The target was a bacterial BFD-like [2Fe-2S]-binding domain-containing protein.

Target sequence: MGDDSQTRPDDIICDCSGTTRAKIESLFEQGIIDIDTISRKTGAVSGCGSCEWDIEALLDELVQRLS

Starting nanobody, numbered sequentially along its chain: QVQLQESGGGLVQAGGSLRLSCAASERDSSIISMGWFRQGPGKEREFAAGINWRSGNTYYADSVKGRFTISRDNDKNTVYLQMNSLKPDDTAVYYCAAITSETERYGSRRYAYHYWGQGTQVTVSS

The two are predicted to dock like this:
């Protein structure tokens, strides 16, 4: 029952803040990998859907790509 | 590919407790995170709780904070949702969700993939 979907760079990963995948990738390229710092810089906060959970997973994906 | 199997749902009186489990079976994939979403009657599916596999960080919707606890079994790809102080508004189908890292079919690049379980019914009577 898996879903083989992928996210796109301009996809909104957090509706509450309007944060896009591309914004997270840009911060990552600047060396910003801390979820708390990203949350403060983007306005993506807990309690508004799955925002922080999704963003931390994306950061982990990006780190794994460096391997 | 990941398959998710939920268990632990049922009927419980308001104020009661339930513990949901979700076991992930995997082949050639690495779990990034797992979590729980729920869909109540006439409502849209909403996030309830999630945990990141690497960091152990946990995240909760405001509606469940202080009542629900997500945890994982380090030796198994299994996540748990301990639901305490249940209210009739918690009545919903609870779906296990997983995010994995998998190598794309015709390349070496890894992508995140989202998987959903079939859901387990939780009914809280007043």
């Amino acid at each position: 029952m898996g879903d083989d979907s992928q996210t796109r760079p301009d996809d909104i990963i957090c509706d509450c803040s309007g944060t896009t995948r591309a914004k997270i990738e840009s911060l990552f390229e600047q060396g910003i990998i801390d979820i708390d710092t990203i949350s403060r810089k983007t306005g993506a906060v807990s309690g508004c859907g799955s925002c922080e959970w999704d963003i931390e997973a994306l950061l982990d994906e990006l780190v794994q790509r460096l391997s | 590919q990941v398959q998710l199997q939920e268990s632990g749902g049922g009927l419980v009186q308001a104020g009661g407790s339930l513990r949901l489990s979700c076991a992930a079976s995997e082949r050639d994939s690495s779990i990034i995170s797992m979590g729980w979403f729920r869909q109540g009657p006439g409502k849209e599916r909403e996030f309830a709780a999630g945990i990141n596999w690497r960091s152990g960080n946990t995240y909760y919707a405001d509606s469940v904070k202080g009542r629900f606890t997500i945890s994982r079994d380090n030796d198994k790809n299994t996540v748990y949702l301990q639901m305490n102080s249940l209210k009739p508004d918690d009545t919903a189908v609870y779906y296990c969700a997983a995010i994995t890292s998998e190598t794309e079919r015709y390349g070496s690049r890894r992508y995140a993939y989202h998987y959903w379980g079939q859901g387990t019914q939780v009914t809280v009577s007043s």

Every structure and outcome here came from computer prediction, and none was measured.

## Positions 33 and 34

With tyrosine in place of Ser33 and alanine in place of Met34, both in CDR1, the nanobody was a far poorer predicted binder than the starting design. Both original residues had hydrogen-bonded to the target's Trp53, Met34 through its backbone. The variant could not be placed reliably; perhaps tyrosine crowded that tryptophan, though neither mutation was tested alone.

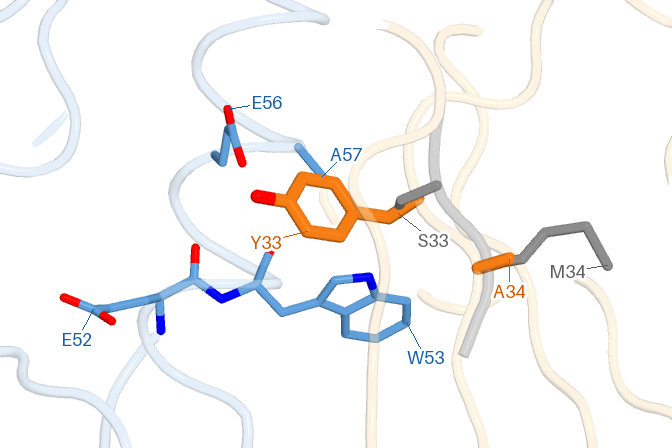
Tyr33 and Ala34 overlaid on the earlier pose near target Trp53, with old side chains gray, new ones orange and target residues blue. In every panel, a dashed line is a polar contact in that particular model; the description keeps to bonds found in a majority of the models.

## Position 101

Aspartate in place of Ser101, in CDR3, gave a poorer predicted binder. Serine had hydrogen-bonded to the target's Gln64, which aspartate only grazed. The nanobody moved, and its Met34 lost the bond to target Trp53. A negative charge probably suited this acid-rich helix badly.

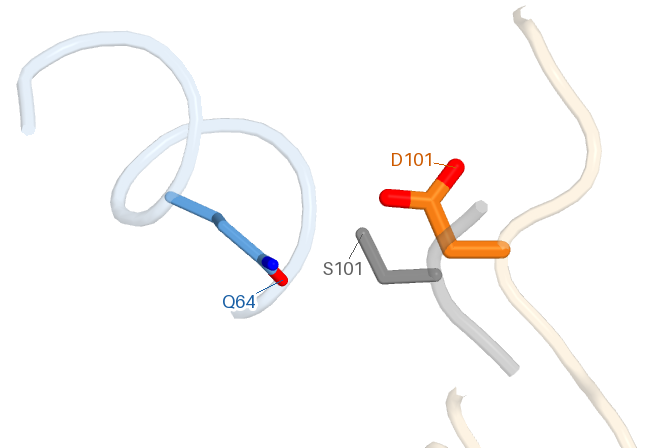
Aspartate in place of Ser101, beside target Gln64.

## Positions 101 and 109

A variant with leucine in place of Ser101 and tyrosine in place of Arg109, both in CDR3, was expected to be a stronger binder and became the best design so far. Leucine lay against the target's Glu61 and Gln64, while tyrosine rested on target Arg65, where two positive charges had been close together. The binder's His114 gained a hydrogen bond to target Asp54, although its Ser33 lost the one to Trp53. Added packing and reduced repulsion were both plausible explanations.

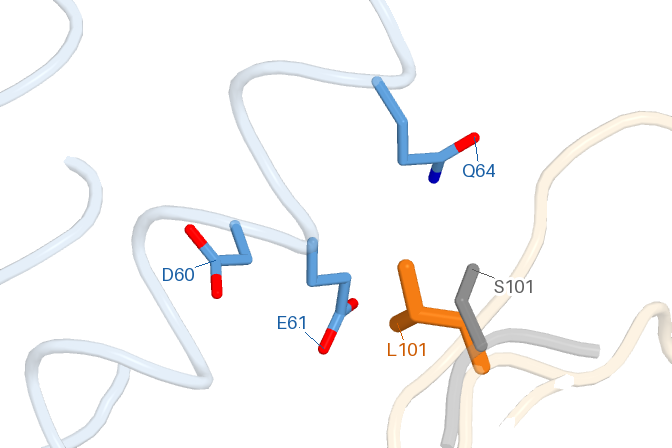
Leucine in place of Ser101, with target Asp60, Glu61 and Gln64.

## Positions 55 and 111

Aspartate in place of Ser55 in CDR2, together with lysine in place of Tyr111 in CDR3, made a far poorer predicted binder. Serine had hydrogen-bonded to the target's Glu56, and tyrosine had lain against its Gln6, Glu61 and Arg65. No dependable arrangement emerged, possibly because each mutation brought a charge near a like one.

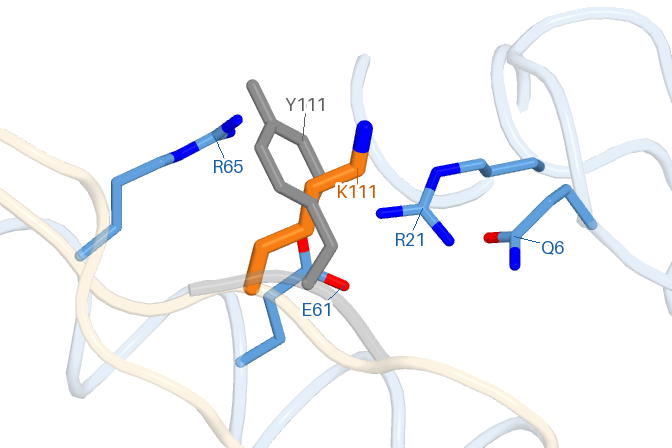
Lysine in place of Tyr111, with target Gln6, Arg21, Glu61 and Arg65.

## Position 54

Tyrosine in place of Arg54, in CDR2, left predicted binding about the same, and was not kept. Salt bridges to the target's Glu56 and Asp60 gave way to a ring resting on Asp60, while binder Tyr113 reached target Asp4. The new packing may have offset the lost charge pairing.

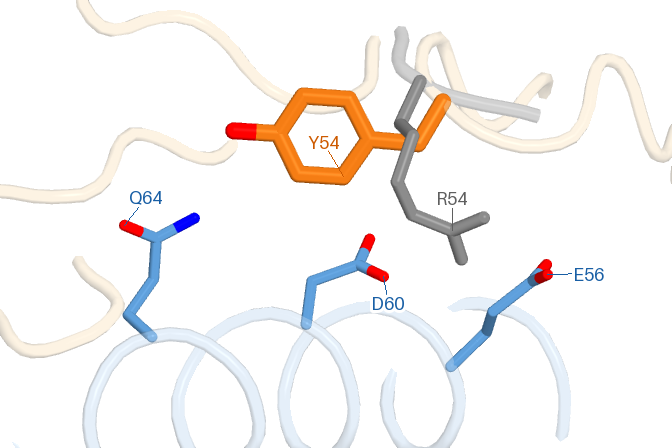
Tyrosine in place of Arg54, with target Glu56, Asp60 and Gln64.

## Position 111

The variant with asparagine in place of Tyr111 was expected to bind about as well as the best design so far, which therefore stood. The small amide traded tyrosine's broad packing for a hydrogen bond to target Arg65. The binder's Ala112 and His114 lost their bonds to target Glu61 and Asp54, so the contacts alone did not explain the tolerance.

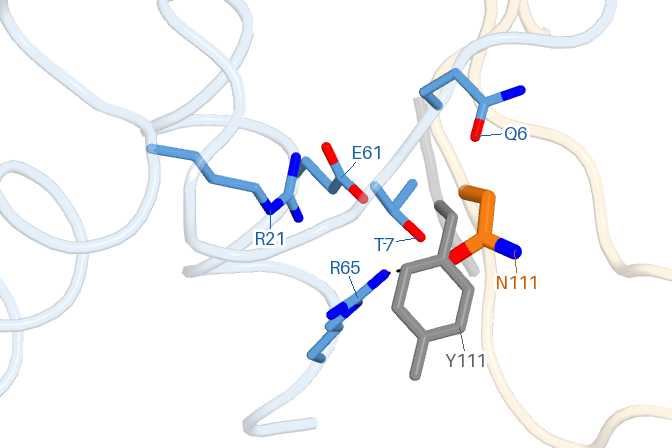
Asparagine in place of Tyr111, with target Gln6, Arg21, Glu61 and Arg65.

## Position 51

Predicted binding hardly changed with tyrosine in place of Ile51, in CDR2, so isoleucine stayed. Its backbone had hydrogen-bonded to the target's Trp53, which tyrosine scarcely reached. Fresh packing of binder Arg54 against target Asp60, and of binder Tyr113 against Asp4, may have compensated.

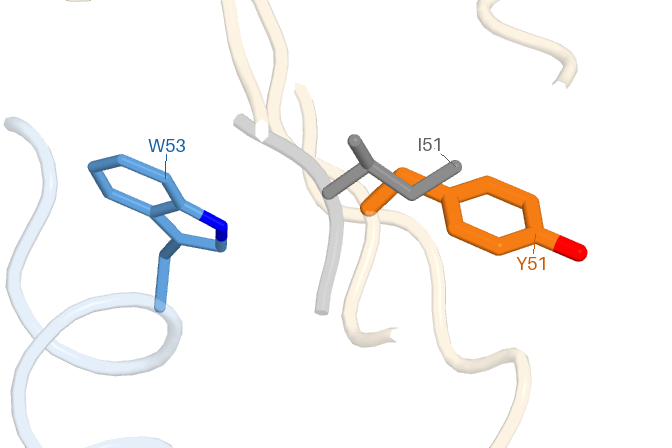
Tyrosine in place of Ile51, near target Trp53.

## Position 104

Aspartate in place of Glu104, in CDR3, gave a comparable predicted binder and was set aside. Glutamate had hydrogen-bonded to the target's Gln6, whereas the shorter acid made no lasting contact. That bond, near the start of the target chain, apparently contributed little.

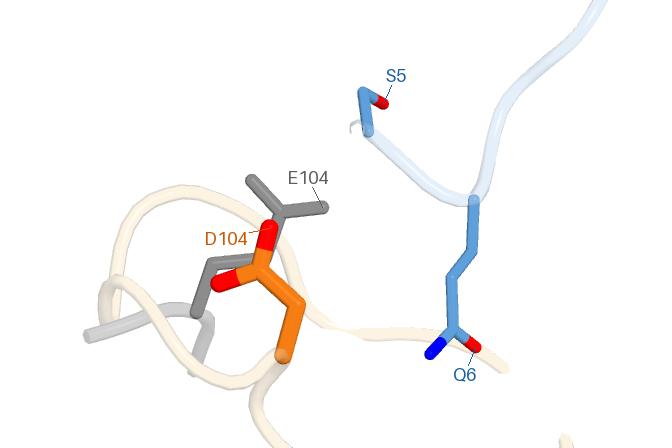
Aspartate in place of Glu104, with target Ser5 and Gln6.

## Position 110

With glycine in place of Arg110, in CDR3, the nanobody was a better predicted binder, and this became the best design so far. Arginine's backbone had hydrogen-bonded to the target's Gln64, while glycine merely brushed Glu61 and Arg65. The gains came elsewhere: the binder's Tyr109, Tyr111 and Ile32 settled against target Gln64, Arg21 and Asp60, respectively. Losing a bulky, charged side chain and gaining flexibility probably let the loop fit more closely.

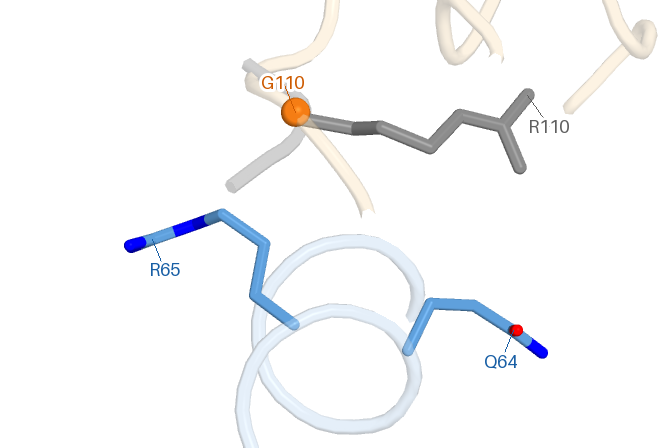
Glycine in place of Arg110, with target Gln64 and Arg65.

## Positions 52 and 99

Glycine in place of Asn52 in CDR2, combined with tryptophan in place of Ile99 in CDR3, was expected to give a much weaker binder. Asparagine had touched the target's Glu56 and hydrogen-bonded to Asp60; isoleucine had fitted against its Trp53 and Ala57. The variant's position was too uncertain to interpret, but a lost polar contact or an oversized ring could each have been responsible.

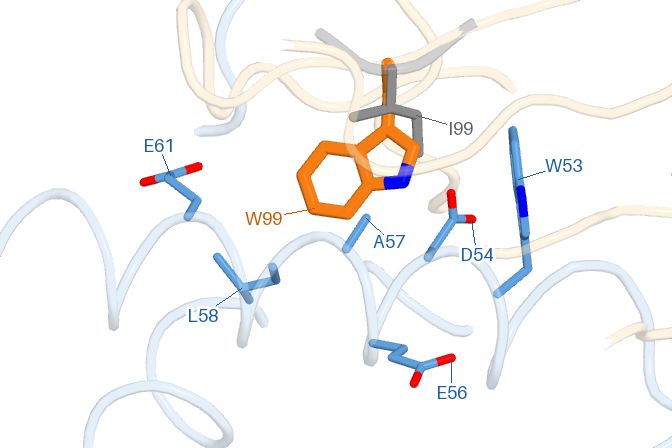
Tryptophan in place of Ile99, overlaid on the earlier pose near target Trp53, Asp54 and Ala57.

## Position 109

Arginine in place of Tyr109 restored the original residue with no clear change in predicted binding, and tyrosine was retained. The ring had covered the target's Gln64 and Arg65, whereas arginine hardly met Arg65. Binder Gly110 and Tyr111 now hydrogen-bonded to Arg65, perhaps making up for lost packing. With Gly110 present, then, relief of repulsion at position 109 seemed unimportant.

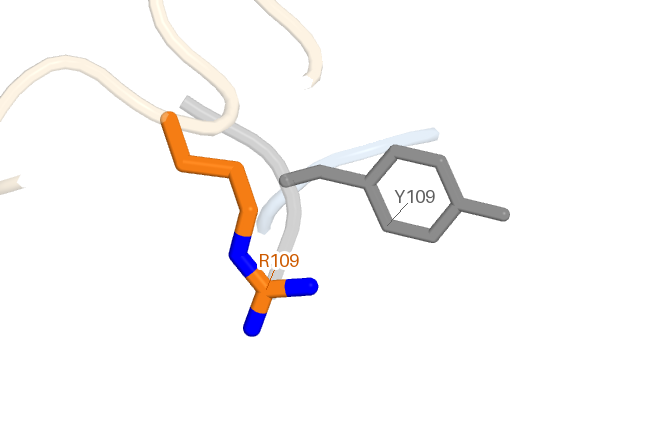
Arginine in place of Tyr109, with the old binder overlaid on the new pose and no target residue close enough to draw.

## Positions 55 and 112

A much poorer predicted binder came from arginine in place of Ser55 and, in CDR3, glycine in place of Ala112. Arginine formed salt bridges with the target's Glu56 and Asp60, but glycine lost alanine's packing and backbone bond to Glu61. The nanobody repositioned, giving up its backbone bonds to target Trp53 and the salt bridge from its Arg54 to Glu56. The new charge pairs apparently could not repay those losses.

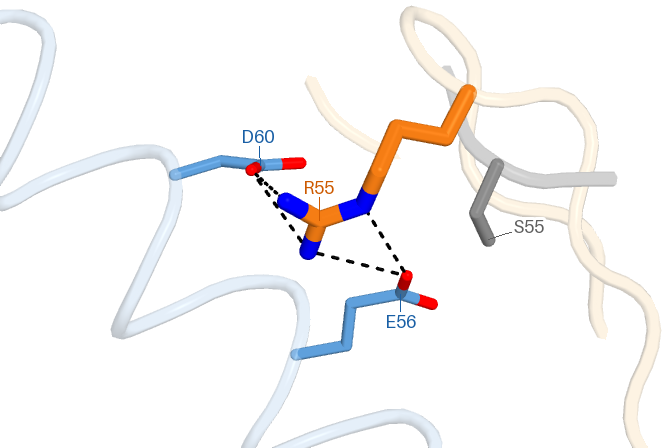
Arginine in place of Ser55, with target Glu56 and Asp60.

## Positions 55 and 114

The variant carrying valine in place of Ser55 and alanine in place of His114, in CDR3, was expected to be a far weaker binder. Neither new side chain could supply the original hydrogen bonds, to target Glu56 and Asp54 respectively, and the model found no convincing placement. The His114 bond had been lost harmlessly before, casting some suspicion on valine.

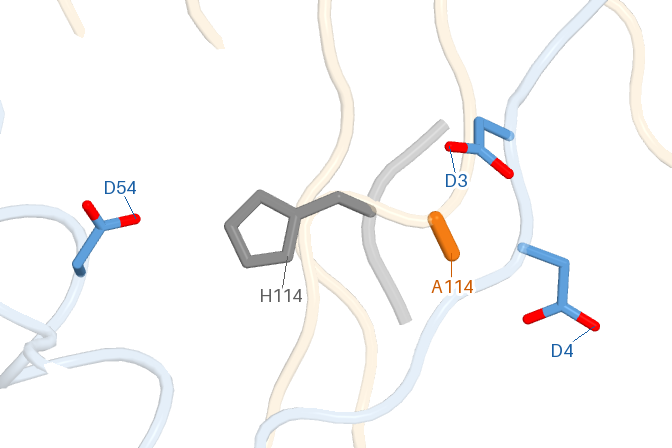
Alanine in place of His114, overlaid on the earlier pose near target Asp3, Asp4 and Asp54.

## Positions 32 and 111

With proline in place of Ile32, in CDR1, and tryptophan in place of Tyr111, the nanobody was a far poorer predicted binder. Proline lost isoleucine's hold on the target's Ala57 and Asp60. Tryptophan kept contact with target Arg21 and reached Ile13, but left Gln6, Glu61 and Arg65. The nanobody sat differently, without its backbone bonds from Met34 to Trp53 and Ala112 to Glu61. Either proline's rigidity or tryptophan's bulk might have displaced it.

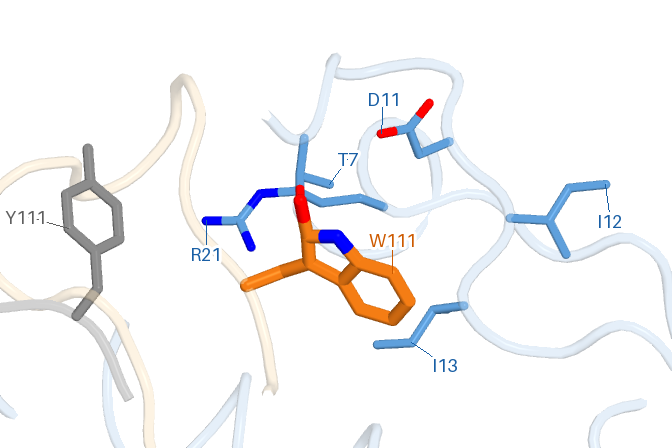
Tryptophan in place of Tyr111, with the old binder overlaid on the new pose near target Ile13 and Arg21.

## Positions 32 and 52

Tryptophan in place of Ile32, alongside histidine in place of Asn52, was expected to make a much weaker binder. The original residues had met the target's helix at Glu56, Ala57 and Asp60. No trustworthy complex was obtained, perhaps because there was too little room for the rings.

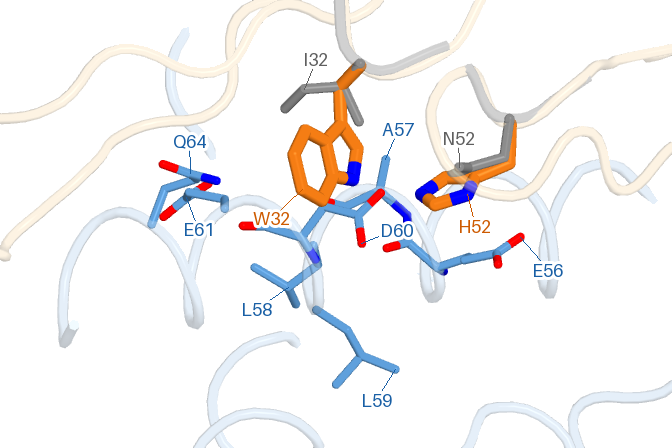
Trp32 and His52 overlaid on the earlier pose, near target Glu56, Ala57 and Asp60.

## Positions 54 and 109

Tyrosine in place of Arg54 and histidine in place of Tyr109 together gave a poorer predicted binder. Tyr54 again exchanged salt bridges for packing against target Asp60, while histidine left Gln64 and only skimmed Arg65. The binder's Tyr111 also lost target Glu61, and its His114 lost Asp54. Each position had tolerated a change alone, so histidine itself or the combined losses may have mattered.

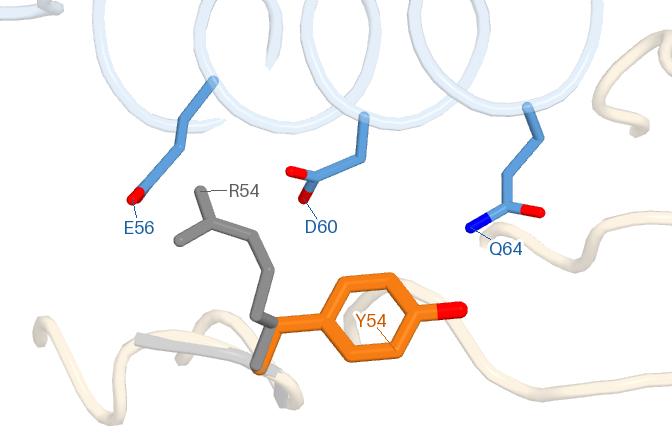
Tyrosine in place of Arg54, with target Glu56, Asp60 and Gln64.

## Position 57

Glycine in place of Asn57, in CDR2, was expected to yield a weaker binder. Asparagine had both touched and hydrogen-bonded to the target's Glu56, while glycine made no persistent contact. Binder Tyr59 gained packing against Glu56, but framework Asp62 lost target Gly47. The missing amide was the likeliest cause.

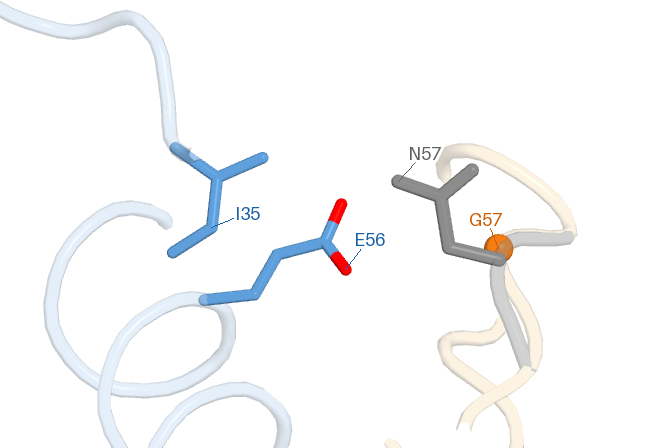
Glycine in place of Asn57, with target Ile35 and Glu56.

## What the predictions favored

The best design overall carried Leu101, Tyr109 and Gly110. It was a far better predicted binder than the starting nanobody, with a moderately confident modelled interface.

Final sequence: QVQLQESGGGLVQAGGSLRLSCAASERDSSIISMGWFRQGPGKEREFAAGINWRSGNTYYADSVKGRFTISRDNDKNTVYLQMNSLKPDDTAVYYCAAITLETERYGSYGYAYHYWGQGTQVTVSS

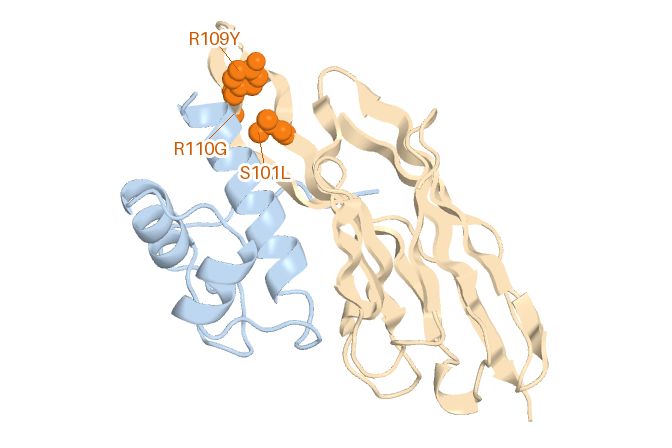
The final complex, with the target pale blue, the binder pale orange and side chains that differ from the start as orange spheres.

The predictions favored a binder that enclosed the target's Trp53, using small Ser33, aliphatic Ile99 and aromatic Phe37, Phe47 and Tyr59, plus backbone bonds from Met34 and Ile51. Along the same helix, target Glu56 and Asp60 suited the hydrogen-bond donors Asn52, Ser55 and Asn57, with the binder's Ile32 packed nearby. Of these donors, only Asn57 was tested alone. The salt bridges of binder Arg54 appeared replaceable.

Near the target's Glu61, Gln64 and Arg65, the predictions favored glycine at binder position 110 and, as a pair, leucine at 101 and tyrosine at 109, although arginine later served about as well at 109. They argued against aspartate at 101 and glycine at 57 and, on the less certain evidence of paired mutations, against replacing Ser55 or putting bulky rings at binder positions 32, 33, 52 and 99.